User: The target is a CopY family transcriptional regulator from Clostridia.

Target sequence: MENKAFEISEAELEVIKVLWKTDKPMTAQEVCDTVVNKEWKYTTASTLLSRLVEKGAVAYKKKGKSYLYYPIIKKEDYKQSQTKNLVSKLYDGSVKNLAVSLFKAGEMSADDIEEIKKMFNL

Starting antibody Fv, with heavy and light chains each numbered sequentially: VH: QVQLVESGGGVVQPGRSLRLSCAASGFTLREGNMHWVRQTTGKGLEWVAIILEGIDEKYYADSVKGRLTISRDNSKNTLYLQMNSLRVEDTALYYCARSVFDDEIGDYDEMIWGQGTMVTVSS VL: DIQMTQSPSTLSASVGDRVTITCRASQSVRKFVAWYQQKPGKAPNLLIYKASTLASGVPSRFSGSGSGTEFTLTISSLQPDDFATYYCQQDYNLYTFGQGTRVEIK

In silico complex, binder last:
Amino acid sequence: MENKAFEISEAELEVIKVLWKTDKPMTAQEVCDTVVNKEWKYTTASTLLSRLVEKGAVAYKKKGKSYLYYPIIKKEDYKQSQTKNLVSKLYDGSVKNLAVSLFKAGEMSADDIEEIKKMFNL
Amino acid sequence: QVQLVESGGGVVQPGRSLRLSCAASGFTLREGNMHWVRQTTGKGLEWVAIILEGIDEKYYADSVKGRLTISRDNSKNTLYLQMNSLRVEDTALYYCARSVFDDEIGDYDEMIWGQGTMVTVSS
Amino acid sequence: DIQMTQSPSTLSASVGDRVTITCRASQSVRKFVAWYQQKPGKAPNLLIYKASTLASGVPSRFSGSGSGTEFTLTISSLQPDDFATYYCQQDYNLYTFGQGTRVEIK
């Protein structure tokens, strides 16, 4: 309940990703035109933006006849929230179990591990 | 089961006001985009207005801007159309309708229509 | 508002005929055109959406095609139940109906 702003559907995520890429508020038309993998109708973008505003993930300001949308939640905070949920639900609350799983699945190479060690002087 | 029932139609003189209602059952009105669509024998179907789920963002056809106002009361699960400064050309059968964005399909569900309520504007 | 111009306004045909109804948009609506059938005293029924996708429960004799500004509805073999008025509608940017085509069975 407190994190309703992070309860974002896959379609809504495509919308807010567009907003995170830009420093300027966007209209629904601009969002619709920017989502490259979807041929959305205009009202699809408007509906998803409206849902995101109700959830507290996006805000808007009115300029003339247009609504200009901008993100409230930060991309990094969203990523951390989703990772915490994943760890809690599937890895018994253990970040180590997630890391081990990624390593076993081949999602982390030995080169990846060496890069991480260098980033933290380990 | 989704059901929409319009009411509030009647005969009114030009320049007067009328409020239409649409009672929704089988779904929460807040969870869908709601529309008004009207129909005459001369012009056929004409889309009038939409209110979006979420923040109640509203859009209108050019022919009705400034005179007709869509709204909803989520506590009563009821959609409204406030019709002001009525003109003879507003005479029509008024339908309410619902469209819902389905996250799994990535598109809207089929629109669901009411039975309509008749508005006659004549002097 | 995007204009939708539908033709013909009225069409007379016999059972078994192939019927084609056209609709032109004043600007590109991509593939976002729907076709509705309406019988007297009833609400419109969806036939086709996204220009060519058949709605659930609609007979396969109905088909749609087009993109951009030009769209068609085809009834491959007209049946007695197909006497009705047909509307195109763009739903790309808000909503606009064509003026309708009344199909009369001879």
């Amino acid at each position: 309940m407190e994190n309703k702003a992070f309860e974002i559907s896959e379609a809504e995520l495509e919308v807010i990703k567009v907003l995170w890429k830009t420093d300027k508020p966007m209209t629904a038309q601009e969002v619709c035109d920017t989502v490259v993998n979807k041929e959305w109708k205009y009202t699809t973008a408007s509906t998803l933006l409206s849902r995101l505003v109700e959830k507290g993930a996006v805000a808007y300001k009115k300029k003339g006849k247009s609504y200009l949308y901008y993100p409230i939640i930060k991309k990094e905070d969203y990523k951390q929230s989703q990772t915490k949920n994943l760890v809690s639900k599937l890895y018994d609350g253990s970040v180590k179990n997630l890391a081990v799983s990624l390593f076993k699945a081949g999602e982390m190479s030995a080169d990846d591990i060496e890069e991480i060690k260098k980033m933290f002087n380990l | 089961q989704v059901q929409l029932v319009e009411s509030g139609g009647g005969v009114v003189q030009p320049g007067r006001s009328l409020r239409l209602s649409c009672a929704a059952s089988g779904f929460t009105l807040r969870e869908g985009n709601m529309h008004w669509v009207r129909q005459t024998t001369g012009k056929g179907l004409e889309w009038v207005a939409i209110i979006l789920e979420g923040i109640d963002e509203k859009y209108y056809a050019d022919s009705v801007k400034g005179r007709l106002t869509i709204s909803r009361d989520n506590s009563k699960n009821t959609l409204y159309l406030q019709m002001n400064s009525l003109r003879v050309e507003d005479t029509a059968l008024y339908y309410c309708a619902r469209s819902v964005f389905d996250d799994e399909i990535g598109d809207y569900d089929e629109m669901i229509w009411g039975q309509g309520t008749m508005v006659t504007v004549s002097s | 508002d995007i204009q939708m111009t539908q033709s013909p306004s009225t069409l007379s045909a016999s059972v078994g005929d192939r019927v084609t109804i056209t609709c032109r948009a004043s600007q590109s609506v991509r593939k976002f055109v729907a076709w509705y059938q309406q019988k007297p005293g009833k609400a419109p029924n969806l036939l086709i959406y996204k220009a060519s996708t058949l709605a659930s429960g609609v007979p396969s004799r109905f088909s749609g095609s087009g993109s951009g500004t030009e769209f068609t509805l085809t009834i491959s073999s007209l049946q007695p139940d197909d006497f009705a008025t047909y509307y195109c509608q763009q739903d790309y940017n808000l909503y606009t109906f064509g003026q309708g085509t009344r199909v009369e069975i001879k």

Everything here, structures and binding outcomes alike, is computed rather than measured.

What does light Y92K do?

Reply: Predicted binding is essentially unchanged, so the starting design remains the incumbent. In CDR-L3, light Tyr92 rests against target Lys41 and makes a backbone-to-backbone hydrogen bond with target Tyr42. Lysine loses the packing but keeps the bond, which needs no particular side chain. New contacts elsewhere, including heavy Tyr59 against target Tyr42, may offset the loss.

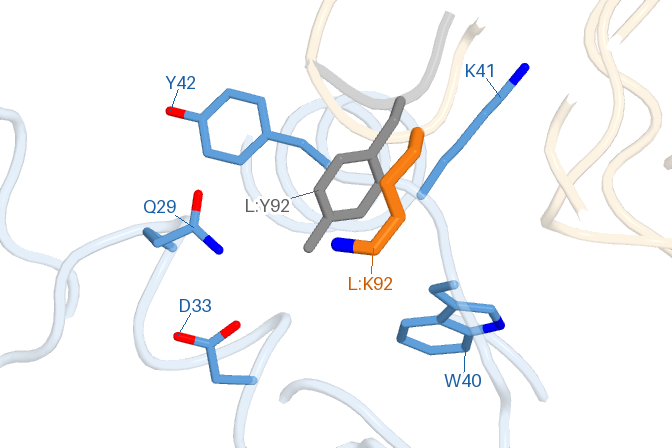
Light Y92K near target Trp40, Lys41 and Tyr42, with the old side chain gray, the new one orange and target residues blue. Throughout, dashed lines are the polar contacts of just the one model drawn; the description keeps to bonds found in a majority of the models.

User: How about heavy G106I, in CDR-H3?

Reply: The score does not separate this mutant from the incumbent. Glycine only grazes target Trp40, whereas isoleucine supplies a hydrophobic side chain that meets target Ala11 and Thr44. Meanwhile, heavy Glu53 and light Asp91 lose packing against target Arg51 and Lys41, respectively, so the changes may cancel.

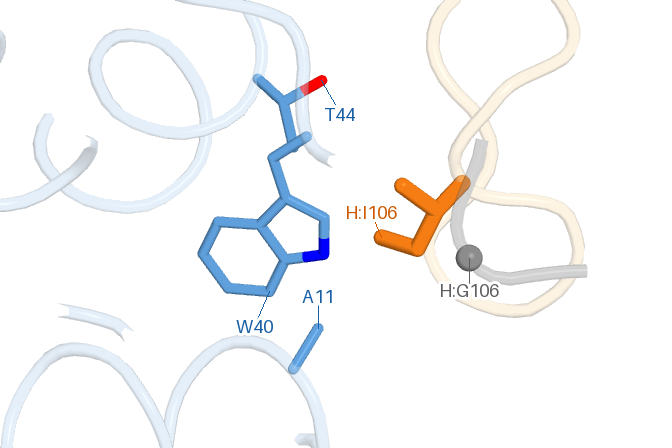
Heavy G106I with target Ala11, Trp40 and Thr44.

User: And heavy I55V, in CDR-H2?

Reply: It is neutral by the calculation. Valine preserves both the backbone hydrogen bond to target Ser50 and the packing against target Ser50, Val53 and Tyr60. Isoleucine's extra carbon appears dispensable.

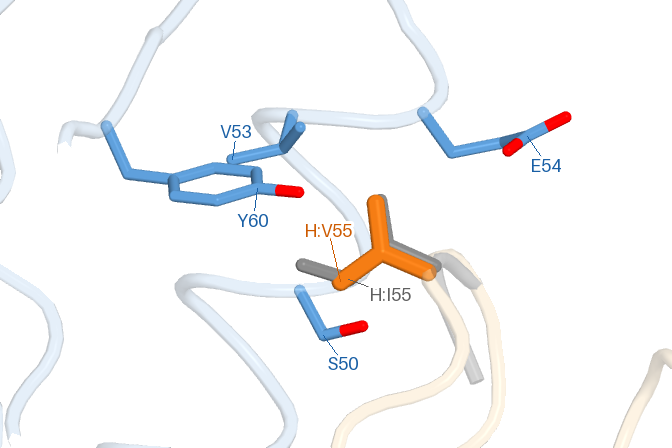
Heavy I55V beside target Ser50, Val53, Glu54 and Tyr60.

User: What happens with light L94Y?

Reply: The mutant ties with the incumbent. This CDR-L3 leucine hardly reaches target Thr43, while tyrosine lies against target Tyr42, and light Lys31 gains a salt bridge with target Glu39. The contacts do not explain why these additions bring no benefit.

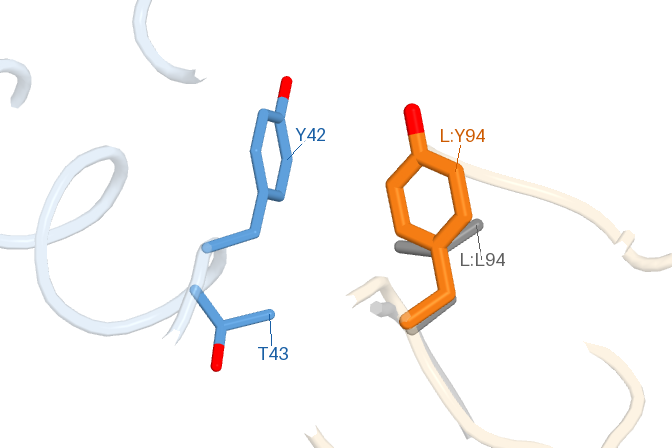
Light L94Y with target Tyr42 and Thr43.

User: What about heavy Y108N?

Reply: Predicted binding holds steady. In CDR-H3, heavy Tyr108 packs against target Lys41 and Thr44 and hydrogen-bonds to target Thr47 and the backbone of Thr43. The shorter asparagine makes no lasting contact. Bonds gained elsewhere, from heavy Asp103 to target Ser9 and light Lys31 to target Glu39, might compensate, or the tyrosine may contribute less than it appears to.

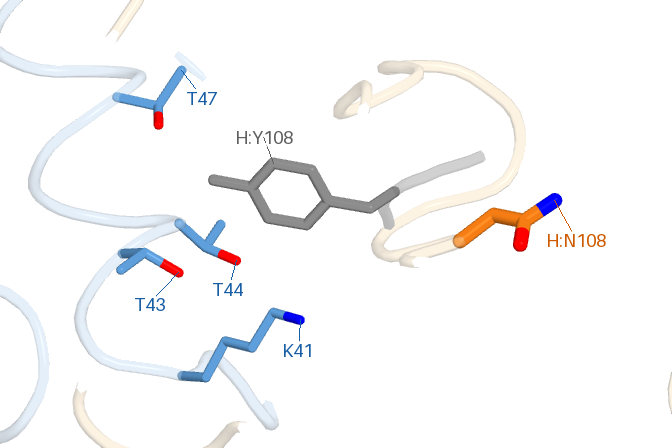
Heavy Y108N near target Lys41, Thr43, Thr44 and Thr47.

User: How does light R30G, in CDR-L1, fare?

Reply: It comes out level by the score. Light Arg30 only brushes target Asp33, Glu39 and Trp40, and glycine has no persistent contact. Despite the nearby acids, the arginine forms no steady salt bridge, which probably leaves little to lose.

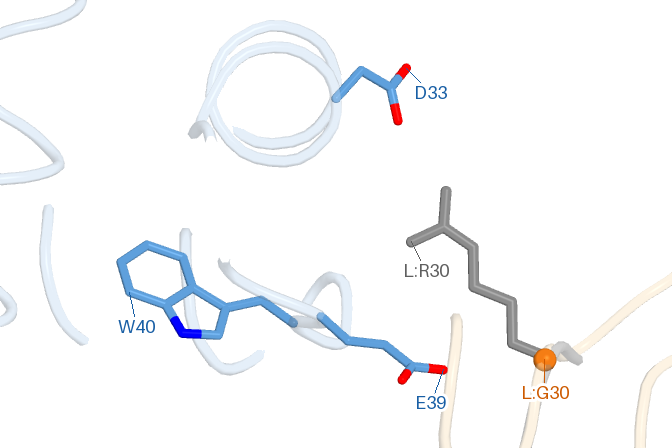
Light R30G with target Asp33, Glu39 and Trp40.

User: And light Y95F, in CDR-L3?

Reply: The calculation has no preference. Without the hydroxyl, the ring goes from skimming target Thr43 to packing against it, and a few contacts appear elsewhere. The hydroxyl seems unnecessary, but the closer fit earns nothing.

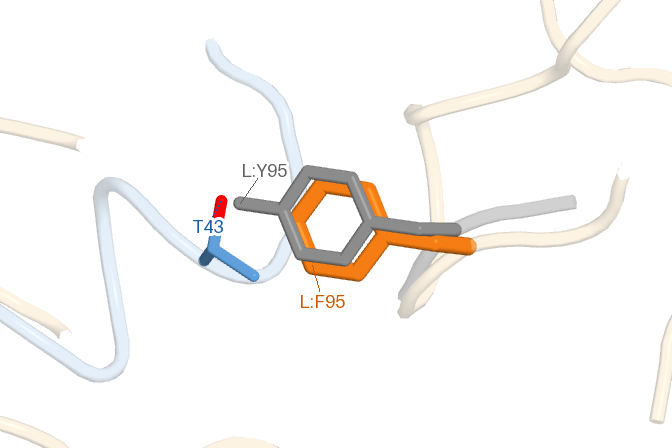
Light Y95F beside target Thr43.

User: What does heavy Y108R do?

Reply: There is no appreciable shift in predicted binding, and the starting design is still the incumbent. Like asparagine, arginine gives up the tyrosine's packing and hydrogen bonds, while the backbone of heavy Gly106 gains a bond to target Thr44. With such different replacements tolerated, the tyrosine looks inessential.

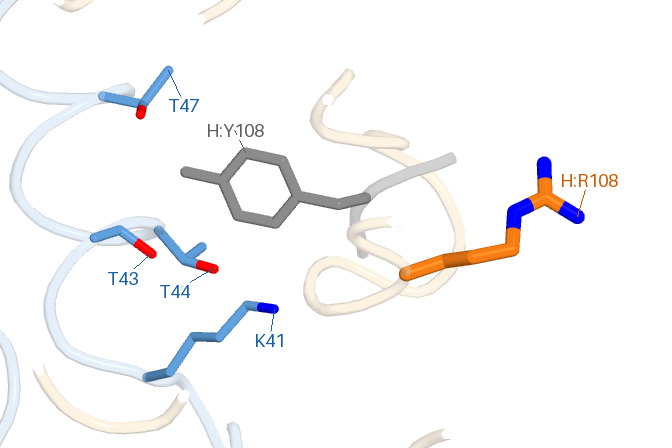
Heavy Y108R near target Lys41, Thr43, Thr44 and Thr47.

User: How about light R30N?

Reply: Predicted binding is stronger, and this mutant becomes the incumbent. Asparagine retains only a glancing contact with target Glu39. Elsewhere, heavy Ile55 now meets target Tyr69, and light Tyr95 meets target Thr43. Removing arginine is unlikely to be the whole reason, since glycine does that without benefit. Asparagine may influence the loop's shape, but the contacts leave the cause unclear.

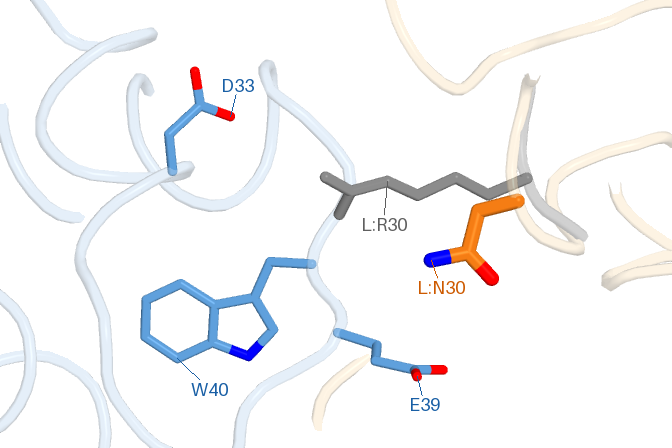
Light R30N with target Asp33, Glu39 and Trp40.

User: What happens when heavy E57I is added?

Reply: The calculation favors it, so it joins light R30N in the incumbent. In CDR-H2, heavy Glu57 lies against target Tyr67 and hydrogen-bonds to target Tyr69. Isoleucine trades that bond for packing against both tyrosines and target Ser50. This aromatic patch on the target's strands plausibly suits a hydrocarbon better than a carboxylate, which is costly to bury. Neighbors shift too: heavy Ile55 leaves those tyrosines, and heavy Tyr59 engages target Tyr42.

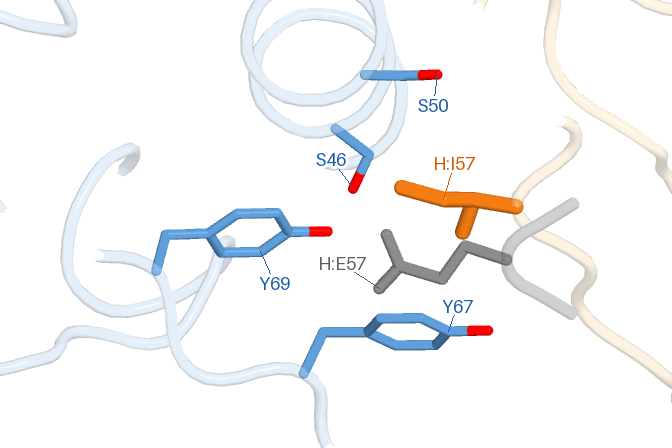
Heavy E57I with target Ser46, Ser50, Tyr67 and Tyr69.

User: And heavy L52W, in the same loop?

Reply: This mutant is far inferior by the score, and the incumbent stays. Leucine sits against target Ser46, while tryptophan spreads along that helix over Thr43, Ser46, Thr47 and Ser50. However, heavy Ile55 loses its backbone hydrogen bond to target Ser50 and its packing on target Tyr60, and heavy Ile57 also leaves that serine. The large ring probably pushes CDR-H2 out of position, at a cost the added contacts cannot repay.

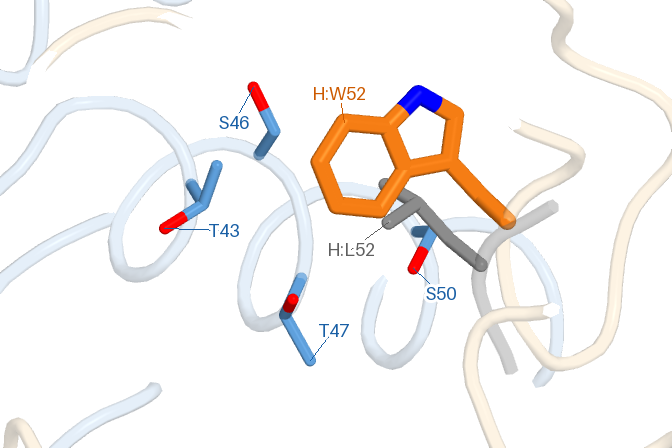
Heavy L52W beside target Thr43, Ser46, Thr47 and Ser50.

User: What about heavy I55A?

Reply: It is superior by the score and is carried forward with the two earlier mutations. Alanine gives up packing against target Ser50, Glu54 and Tyr60 but still touches target Val53. It keeps the backbone hydrogen bond to target Ser50 and adds one between the two backbones. Heavy Lys58 and Tyr59 also engage target Tyr67, though the latter leaves target Tyr42.

A small side chain may let the loop settle closer. Valine, still branched and tested on the starting design, leaves this position's contacts unchanged, which fits that reading.

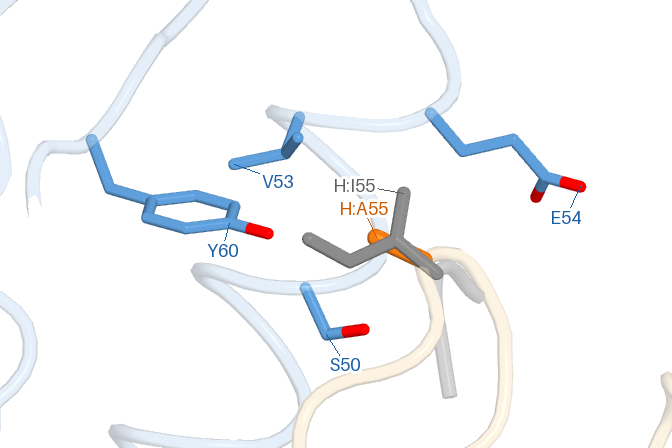
Heavy I55A with target Ser50, Val53, Glu54 and Tyr60.

User: How does heavy V100Y fare?

Reply: Predicted binding stays about the same, so the mutation is not kept. Although this position is in CDR-H3, neither valine nor tyrosine has a stable contact with the target, and the added ring apparently has nothing to engage.

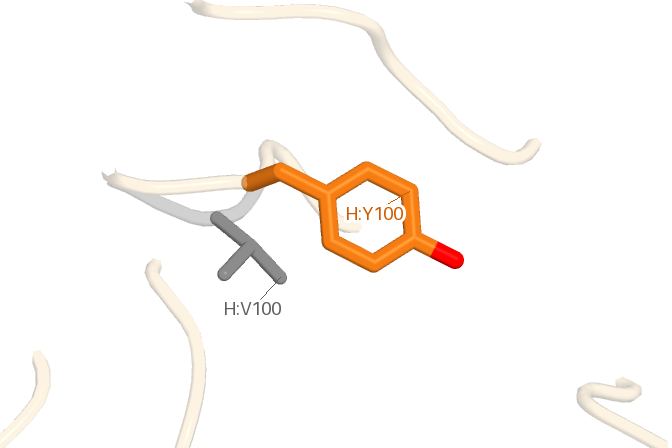
Heavy V100Y, with no target residue close enough to be drawn.

User: And heavy E53S, in CDR-H2?

Reply: The result is a draw by the score, leaving the incumbent in place. Glutamate packs against target Thr47 and forms a salt bridge with target Arg51. Serine loses that packing and replaces the bridge with a hydrogen bond, while the backbone bond to target Ser50 survives. A neutral polar partner seems sufficient, perhaps because heavy Asp103 still pairs with the arginine.

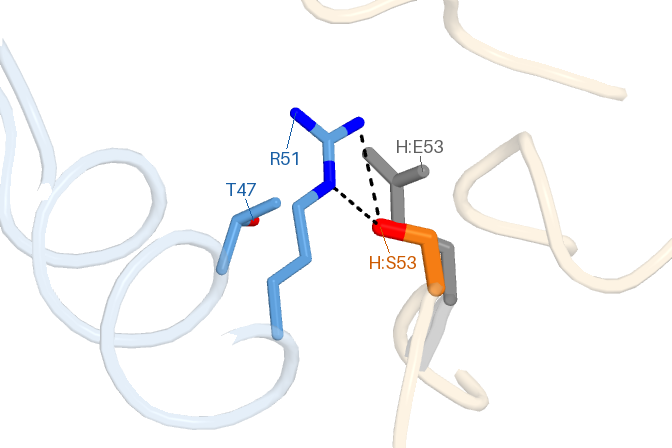
Heavy E53S with target Thr47 and Arg51.

User: Which design comes out best overall?

Reply: The one combining light R30N, heavy E57I and heavy I55A. Its predicted binding is much stronger than that of the start, and its interface is modelled with confidence.

Final sequence: VH: QVQLVESGGGVVQPGRSLRLSCAASGFTLREGNMHWVRQTTGKGLEWVAIILEGADIKYYADSVKGRLTISRDNSKNTLYLQMNSLRVEDTALYYCARSVFDDEIGDYDEMIWGQGTMVTVSS VL: DIQMTQSPSTLSASVGDRVTITCRASQSVNKFVAWYQQKPGKAPNLLIYKASTLASGVPSRFSGSGSGTEFTLTISSLQPDDFATYYCQQDYNLYTFGQGTRVEIK

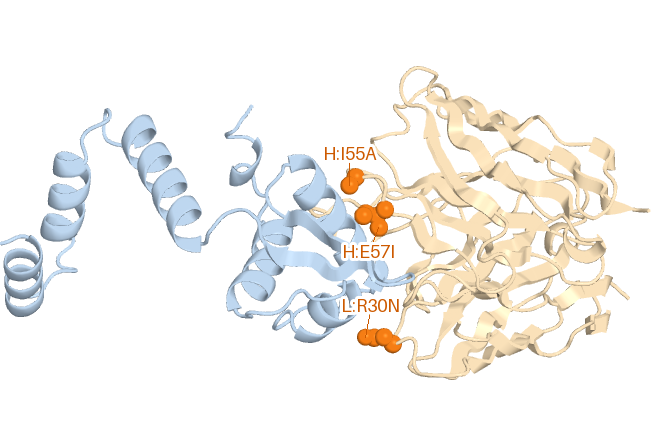
The whole final complex, with the target pale blue, the binder pale orange and side chains that differ from the start as orange spheres.

User: What does this target want from a binder?

Reply: The predictions favor a close fit of CDR-H2 against the helix around target Ser50 and the neighboring strands. That means a small residue at heavy 55, leaving its backbone free to hydrogen-bond, a hydrophobic one at heavy 57 against target Tyr60 and Tyr67, and moderate size, such as leucine, at heavy 52. Heavy 53 can be acidic or neutral and polar. Asparagine is preferred at light 30, for uncertain reasons.

Other contacts persist, though their residues are untested. Heavy Phe101 packs against target Thr44, Leu48 and Arg51, heavy Asn33 hydrogen-bonds to target Thr47, and light Phe32 covers target Trp40 and Lys41. Opposite charges pair heavy Arg30 with target Glu54, heavy Asp103 with target Arg51, and light Asp91 with target Lys41.

The calculation is indifferent to the changes tried at heavy 100, 106 and 108 and light 92, 94 and 95, so extra contacts alone are a poor guide. Above all, it disfavors bulk such as tryptophan at heavy 52, which appears to disrupt the backbone hydrogen bonding between CDR-H2 and target Ser50.